Minibinder variants against a Lachnospiraceae polymer-forming cytoskeletal protein

The target was a polymer-forming cytoskeletal protein from Lachnospiraceae, or possibly one domain of it.

Target sequence: MTSIAHPQFPWLHRIRALVDVNEAVPKGTLGGFVEYEQNLSQEGSCWIYDQAICCERAVVERSAGLFQEAIAKGDALLTGTAVMYQTSIAEESCRILAGEVWNMAHIRGFAKITAAKETGDAPLILGNSLVFGNVCGKVLVRGNVLPSRNVENQTQELLVFRGGDSIHKVNESKKKTKSKKQPER

Starting binder: MDEQERELERLADEFLSLAREILRMQAAGQPVPEAKQERLTDLRVQVQDLYTKIEGVPEELRRKQRKVMLVMTWADHPPNPEEAARFYRELFGD

Backbone model:
């Protein structure tokens, strides 16, 4: 609750913690910007950081967070443990329940981003990815997820998705260190 | 742990060490040299760039990267000495 308006969007106002919210947000801490009080849940550990914005009908709740210059707008919902960084954007009717959105990635439409049910592993969405479809589990997204597409990985093996119909599973041989059989010298 | 993971850890540790120093200066009411602030920003960019390039970052490094992001809660409103002391205790204190 503050009177500090956003320098470019005067209807957005900087938030201030009225209680200790989490380890980085003690009472009195200034945060990012909201348009309405309802944009940020008053319960849980959720917060809007830095210069990040949650406006229109968008909501940040539970343990979700927006960092840096990330924007949630439209009817977007960030909940669970979802986090957004850098200049990423969530808008339209997307639902981000878990995972990390980085770079300039843009979550739109009716996209639903979720964790794997049993492992809790969640998507990592990178680059300039444009995501309209659903992404679930241990998936690294470096490309566009078209509407009605469902990219799901319930396993602990990393799945790299680069767009279109191209799906690549990362080999289980993940280390560059010496093997147990490799002799010294 | 491969070369990229070791470099990520080194960059993140350097960032956190510098951030700790900056918060200590702010808590003491001391001016923070522009060069230190620029270095902090540069380190964050390097951490972010490398983190997003590595496929399958170990959980320990993901937590450390998360702390790097949390430390950058200083918006355009640098903390006053009381705020800085609280941030120091919450983020780096025993």
């Amino acid at each position: 609750m503050t009177s500090i308006a956003h320098p470019q969007f005067p209807w957005l106002h900087r938030i201030r913690a009225l209680v200790d919210v989490n380890e980085a947000v003690p009472k009195g801490t200034l945060g990012g910007f909201v348009e309405y009080e309802q944009n940020l849940s008053q319960e849980g550990s959720c917060w809007i950081y830095d210069q990040a914005i949650c406006c229109e009908r968008a909501v940040v709740e539970r343990s979700a967070g927006l960092f840096q210059e990330a924007i949630a707008k439209g009817d977007a919902l960030l909940t669970g443990t979802a986090v957004m960084y850098q200049t990423s954007i969530a808008e339209e009717s997307c639902r981000i329940l878990a995972g990390e959105v980085w770079n300039m990635a843009h979550i739109r439409g009716f996209a639903k981003i979720t964790a794997a049910k049993e492992t809790g592993d969640a998507p990592l969405i990178l680059g300039n990815s444009l995501v309209f479809g659903n992404v679930c589990g241990k998936v690294l997204v470096r490309g566009n997820v078209l509407p009605s597409r469902n990219v799901e990985n319930q396993t602990q093996e990393l799945l790299v998705f680069r767009g279109g119909d191209s799906i690549h599973k990362v080999n289980e041989s993940k280390k560059k260190t010496k093997s147990k059989k490799q002799p010294e010298r | 742990m491969d070369e990229q993971e070791r470099e990520l850890e080194r960059l993140a540790d350097e960032f956190l060490s510098l951030a700790r120093e900056i918060l200590r200066m702010q808590a003491a009411g001391q001016p923070v040299p522009e060069a230190k602030q620029e270095r902090l920003t540069d380190l964050r960019v390097q951490v972010q760039d490398l983190y997003t390039k590595i496929e399958g970052v170990p959980e320990e490094l993901r937590r450390k990267q998360r702390k790097v992001m949390l430390v950058m809660t200083w918006a355009d409103h640098p903390p006053n000495p009381e705020e800085a002391a609280r941030f120091y205790r919450e983020l780096f204190g025993d």

Every structure and outcome here reflects how a computational model saw the interface, and none was measured in a laboratory.

1. The binder mutation F87V was predicted to be deleterious relative to the starting design, the first baseline. In helix 4, F87 had rested against target P26, a common pairing of aromatic and proline rings. The smaller valine may have offered too little surface in this background, but the variant could not be placed reliably on the target.

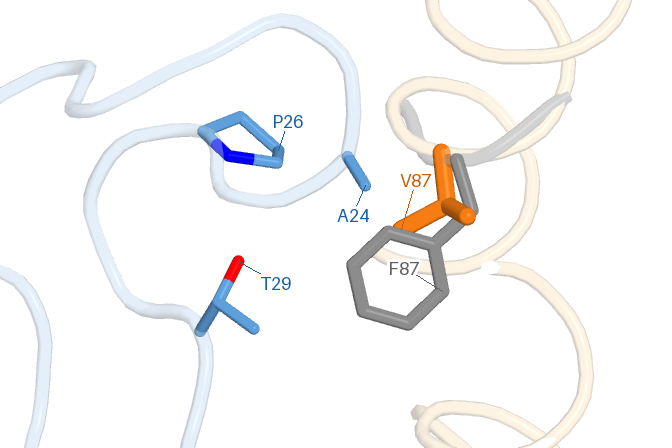
F87V near target A24, P26 and T29, with the old side chain in gray, the new one in orange and target residues in blue. These views use one predicted model apiece and draw its polar contacts as dashes; only those that persist from model to model count as bonds in the text.

2. Y51F with K53N was also predicted to be deleterious. In helix 2, Y51 had hydrogen-bonded to target E100 and leaned on target W102, while K53 only grazed target R142. Phenylalanine lacks the hydroxyl for that bond, a plausible cause, although no dependable complex emerged and neither mutation was tested alone.

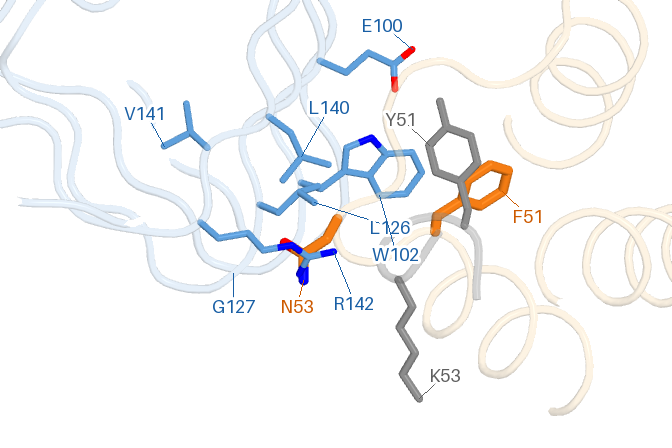
Y51F and K53N, with target residues including E100, W102 and R142.

3. M72R with W74Q was predicted to be strongly beneficial, and this design became the baseline. In helix 3, methionine had scarcely reached target D50, whereas the positively charged arginine formed a salt bridge with it. Neither residue at position 74 made a lasting target contact here. The bridge is the visible explanation, but the gain belonged to the pair.

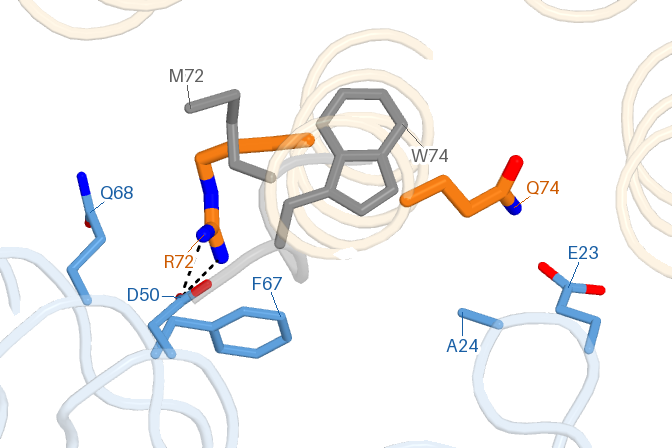
M72R and W74Q, with target E23, A24, D50, F67 and Q68.

4. For Q48S with Y51W, the predicted effect was strongly deleterious. Binder Q48 and Y51, both in helix 2, had hydrogen-bonded to target Q68 and E100, respectively, and both lay against target W102. No reliable arrangement was found for the variant. Serine may have been too short for its bond, and tryptophan too bulky to stand in for tyrosine.

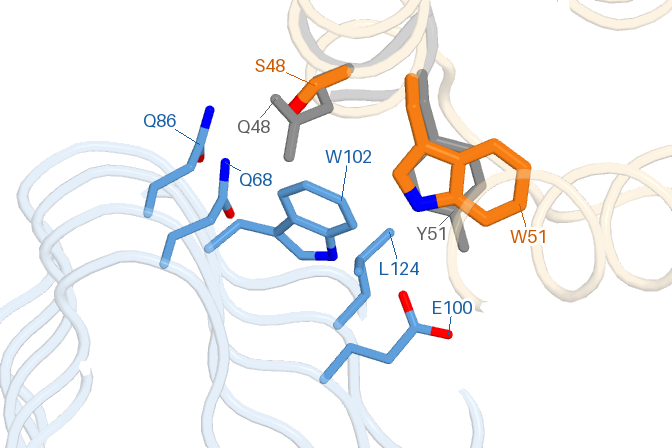
Q48S and Y51W, with target residues including Q68, E100 and W102.

5. T73I, in helix 3, was predicted to be deleterious. Threonine had met target Y49 in the starting design, but it had no consistent partner in the baseline, and isoleucine found none either. The contacts did not explain this result.

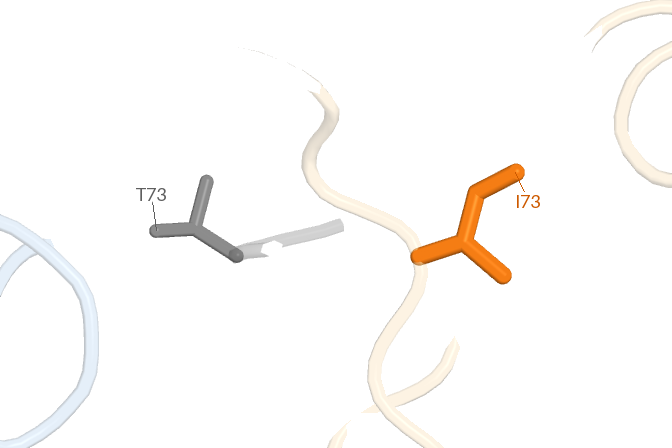
T73I, with no target residue near enough to be drawn.

6. Combining D2T with F87Y was predicted to be strongly deleterious. Binder D2, in a loop, had only brushed target K174, while F87 sat against target P26. An added hydroxyl may have suited that nonpolar contact poorly, but the binding mode was uncertain and the two effects could not be separated.

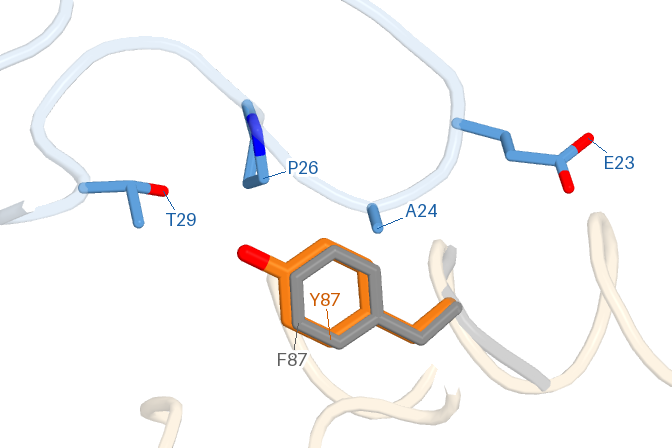
F87Y, with target E23, A24, P26 and T29.

7. R72E was predicted to be strongly deleterious. It replaced the binder's positive partner for target D50 with a negative side chain, and the design no longer took up a well-defined position. Losing the salt bridge, perhaps with added repulsion between the carboxylates, was the likely cause.

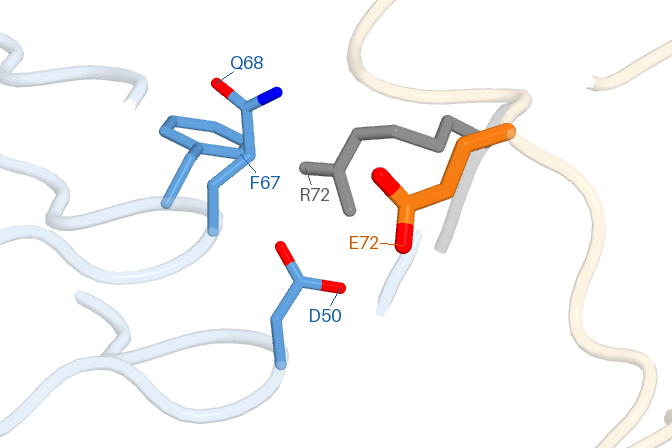
R72E, with target D50, F67 and Q68.

8. The design carrying G56F and L70F was predicted to be strongly deleterious. Loop residue G56 had skimmed target L158, and L70 in helix 3 had nestled against target E23, A24 and F67. Either new ring could have crowded its surroundings, and replacing glycine could have strained the loop. Without a trustworthy complex, these remained inferences.

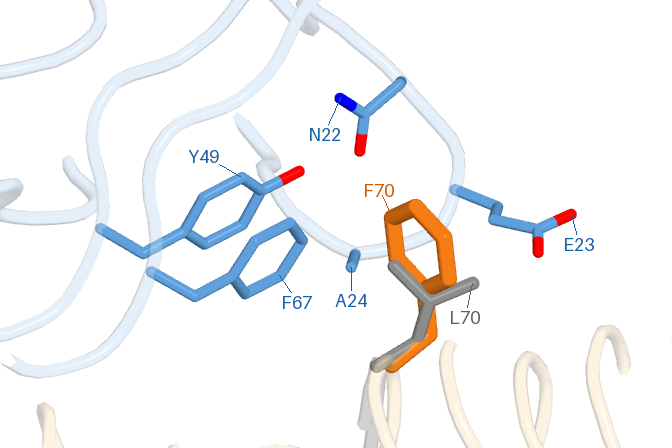
L70F, with target N22, E23, A24, Y49 and F67.

9. Q48M with R72G was predicted to be deleterious. Methionine kept the contact with target W102 but lost the hydrogen bond to target Q68, and glycine gave up the salt bridge to target D50. Elsewhere, binder M69 gained packing against target W102, and binder D76 hydrogen-bonded to target Q51, apparently without making up the loss. The penalty was milder than for R72E, consistent with a missing charge costing less than a reversed one.

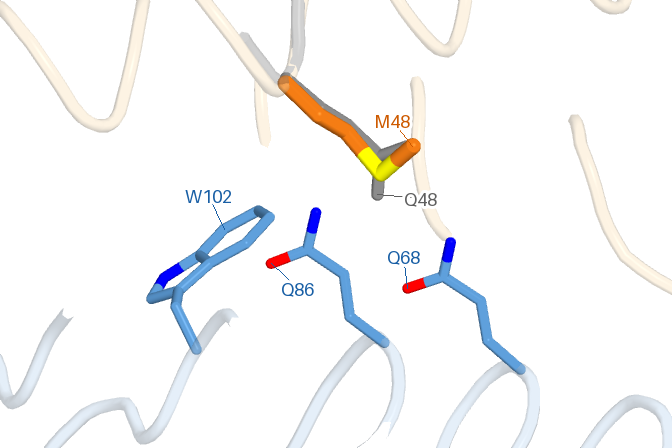
Q48M, with target Q68, Q86 and W102.

10. On its own, R66N was predicted to be deleterious. At this helix 3 position, both side chains made only glancing contact with target Y85 and E100, and binder M69 again picked up target W102. The mutation removed length and positive charge, but the contacts offered no clear reason for the decline.

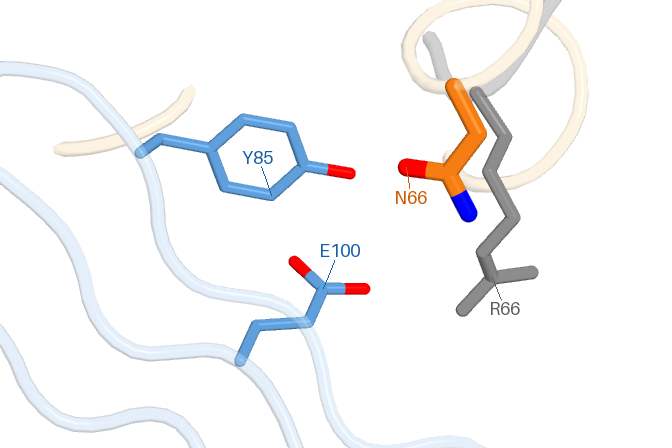
R66N, with target Y85 and E100.

11. F87V, now in the baseline containing R72 and Q74, was predicted to be beneficial and was carried forward. Valine preserved the contact with target P26, and neighboring binder R86 came to lie against target D20. The same mutation had been unfavorable in design 1, so its effect depended on the background. Possibly the altered helix 3 held the binder well enough for helix 4 to settle around a smaller side chain.

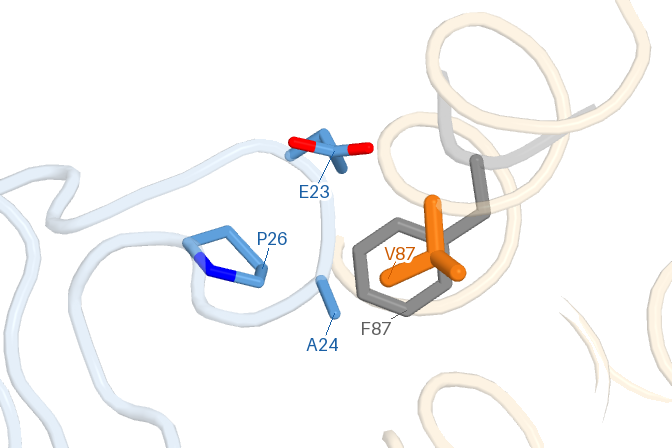
F87V, with target E23, A24 and P26.

12. Pairing Y51F with G56D was predicted to be strongly deleterious. The binder again lost the hydroxyl that bonded to target E100, and its loop acquired a charge near the nonpolar target L158. No convincing complex was obtained. Together with designs 2 and 4, this suggested a preference for tyrosine at position 51, though each test included a second mutation.

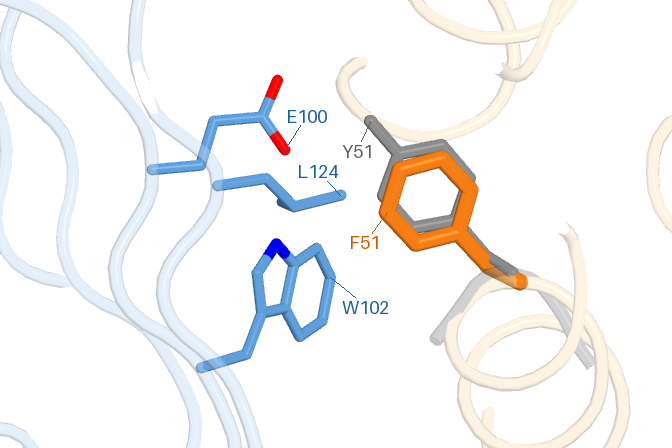
Y51F, with target E100, W102 and L124.

13. L91F, in helix 4, was predicted to be beneficial and joined the baseline. Leucine had contacted target E23, while phenylalanine spanned both E23 and A24. The broader ring probably covered this loop better, enough to offset the loss of binder R86's contact with target D20.

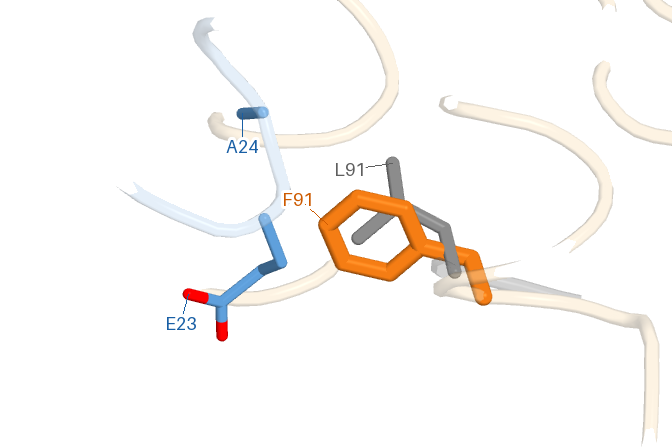
L91F, with target E23 and A24.

14. E55V with V87H was predicted to be neutral, leaving the baseline unchanged. Loop residue E55 had lain against target L140 and formed salt bridges with target R142 and R162, whereas valine merely grazed R142. Histidine at position 87 lost the contact with target P26. The binder also sat differently on the target, so the unchanged outcome did not show that these contacts were dispensable in the earlier arrangement.

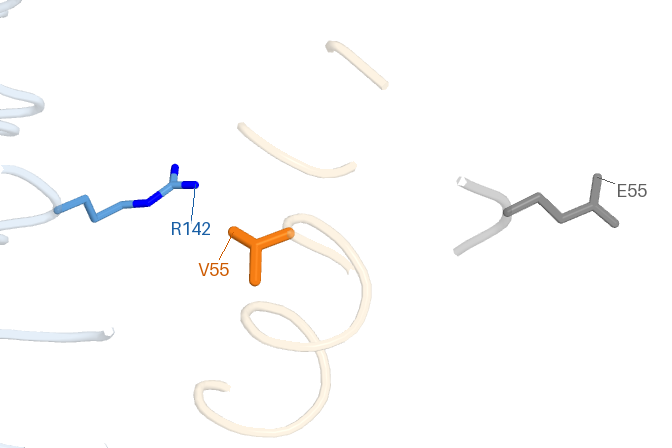
E55V, with target R142.

15. For E83M, the predicted effect was beneficial, and the mutation was kept. In helix 4, glutamate had touched target P26, and methionine extended that contact to target G28. A flexible, uncharged side chain plausibly suited this stretch of loop, where neither proline nor glycine offers a carboxylate a charged partner.

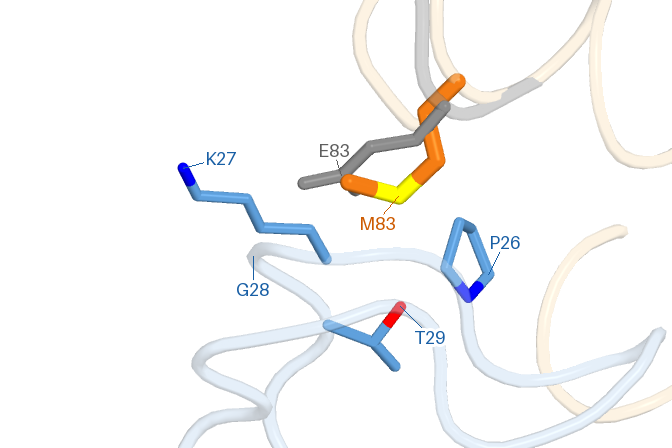
E83M, with target P26, K27, G28 and T29.

16. E60L with Q65V, both in helix 3, was predicted to be beneficial and gave the new baseline. Position 60 had no persistent target contact before or after, and valine retained little of Q65's packing against target W102. Elsewhere, binder K53 gained a backbone hydrogen bond to target R142, while binder E55 gained a salt bridge with R142 and packing against target V160. Binder M69 drew away from target F67 and Q68, as did binder L70 from target Y49. The benefit may therefore have been indirect, and neither mutation could be credited alone.

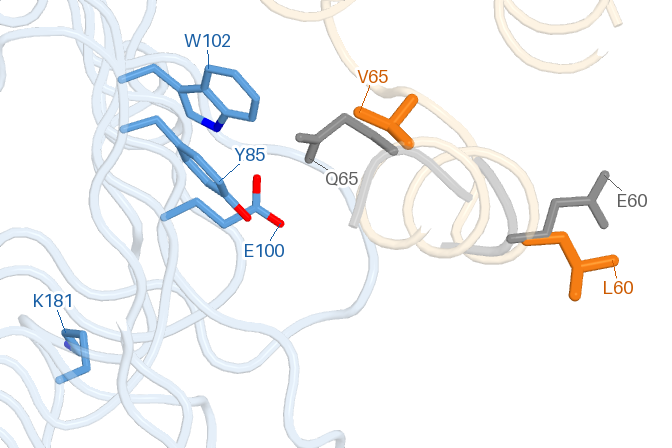
E60L and Q65V, with target Y85, E100, W102 and K181.

Design 16 was the best overall and was predicted to be far better than the start. It carried E60L, Q65V, M72R, W74Q, E83M, F87V and L91F, and its interface was modelled with confidence.

Final binder: MDEQERELERLADEFLSLAREILRMQAAGQPVPEAKQERLTDLRVQVQDLYTKIEGVPELLRRKVRKVMLVRTQADHPPNPEMAARVYREFFGD

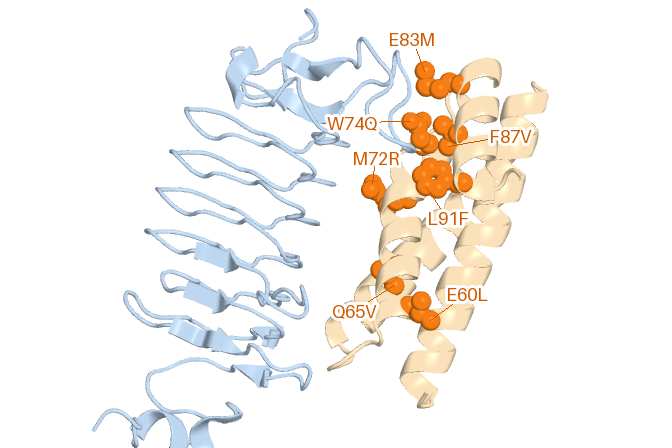
The whole final complex, with the target in pale blue, the binder in pale orange and side chains that differ from the start as orange spheres.

Against this target, the predictions favored a binder that combined packing around target W102 with specific polar partners. Binder Q48, Y51, T52 and M69 gathered on that ring, with the Q48 amide bonding to target Q68 and the Y51 hydroxyl to target E100. Complementary charges paired binder R72 with target D50, binder R62 with target E100, binder R86 with target D20, and binder E55 with target R142 and R162. Of these, a positive charge at position 72 had the firmest support.

Along the target loop from E23 to T29, the predictions favored nonpolar binder side chains of suitable size: leucine at 70, methionine at 83, phenylalanine at 91 and, once R72 and Q74 were present, valine at 87. In the final complex, binder Q74 added hydrogen bonds to target T29 and the backbone of target A24, binder R66 bonded to target Y85, and binder T73 met target Y49 and F67.

The predictions disfavored a negative charge at binder position 72, asparagine at 66 and isoleucine at 73. With less certainty, because the mutations came in pairs, they also argued against replacing Q48, Y51 or G56, and against phenylalanine at 70 or tyrosine at 87.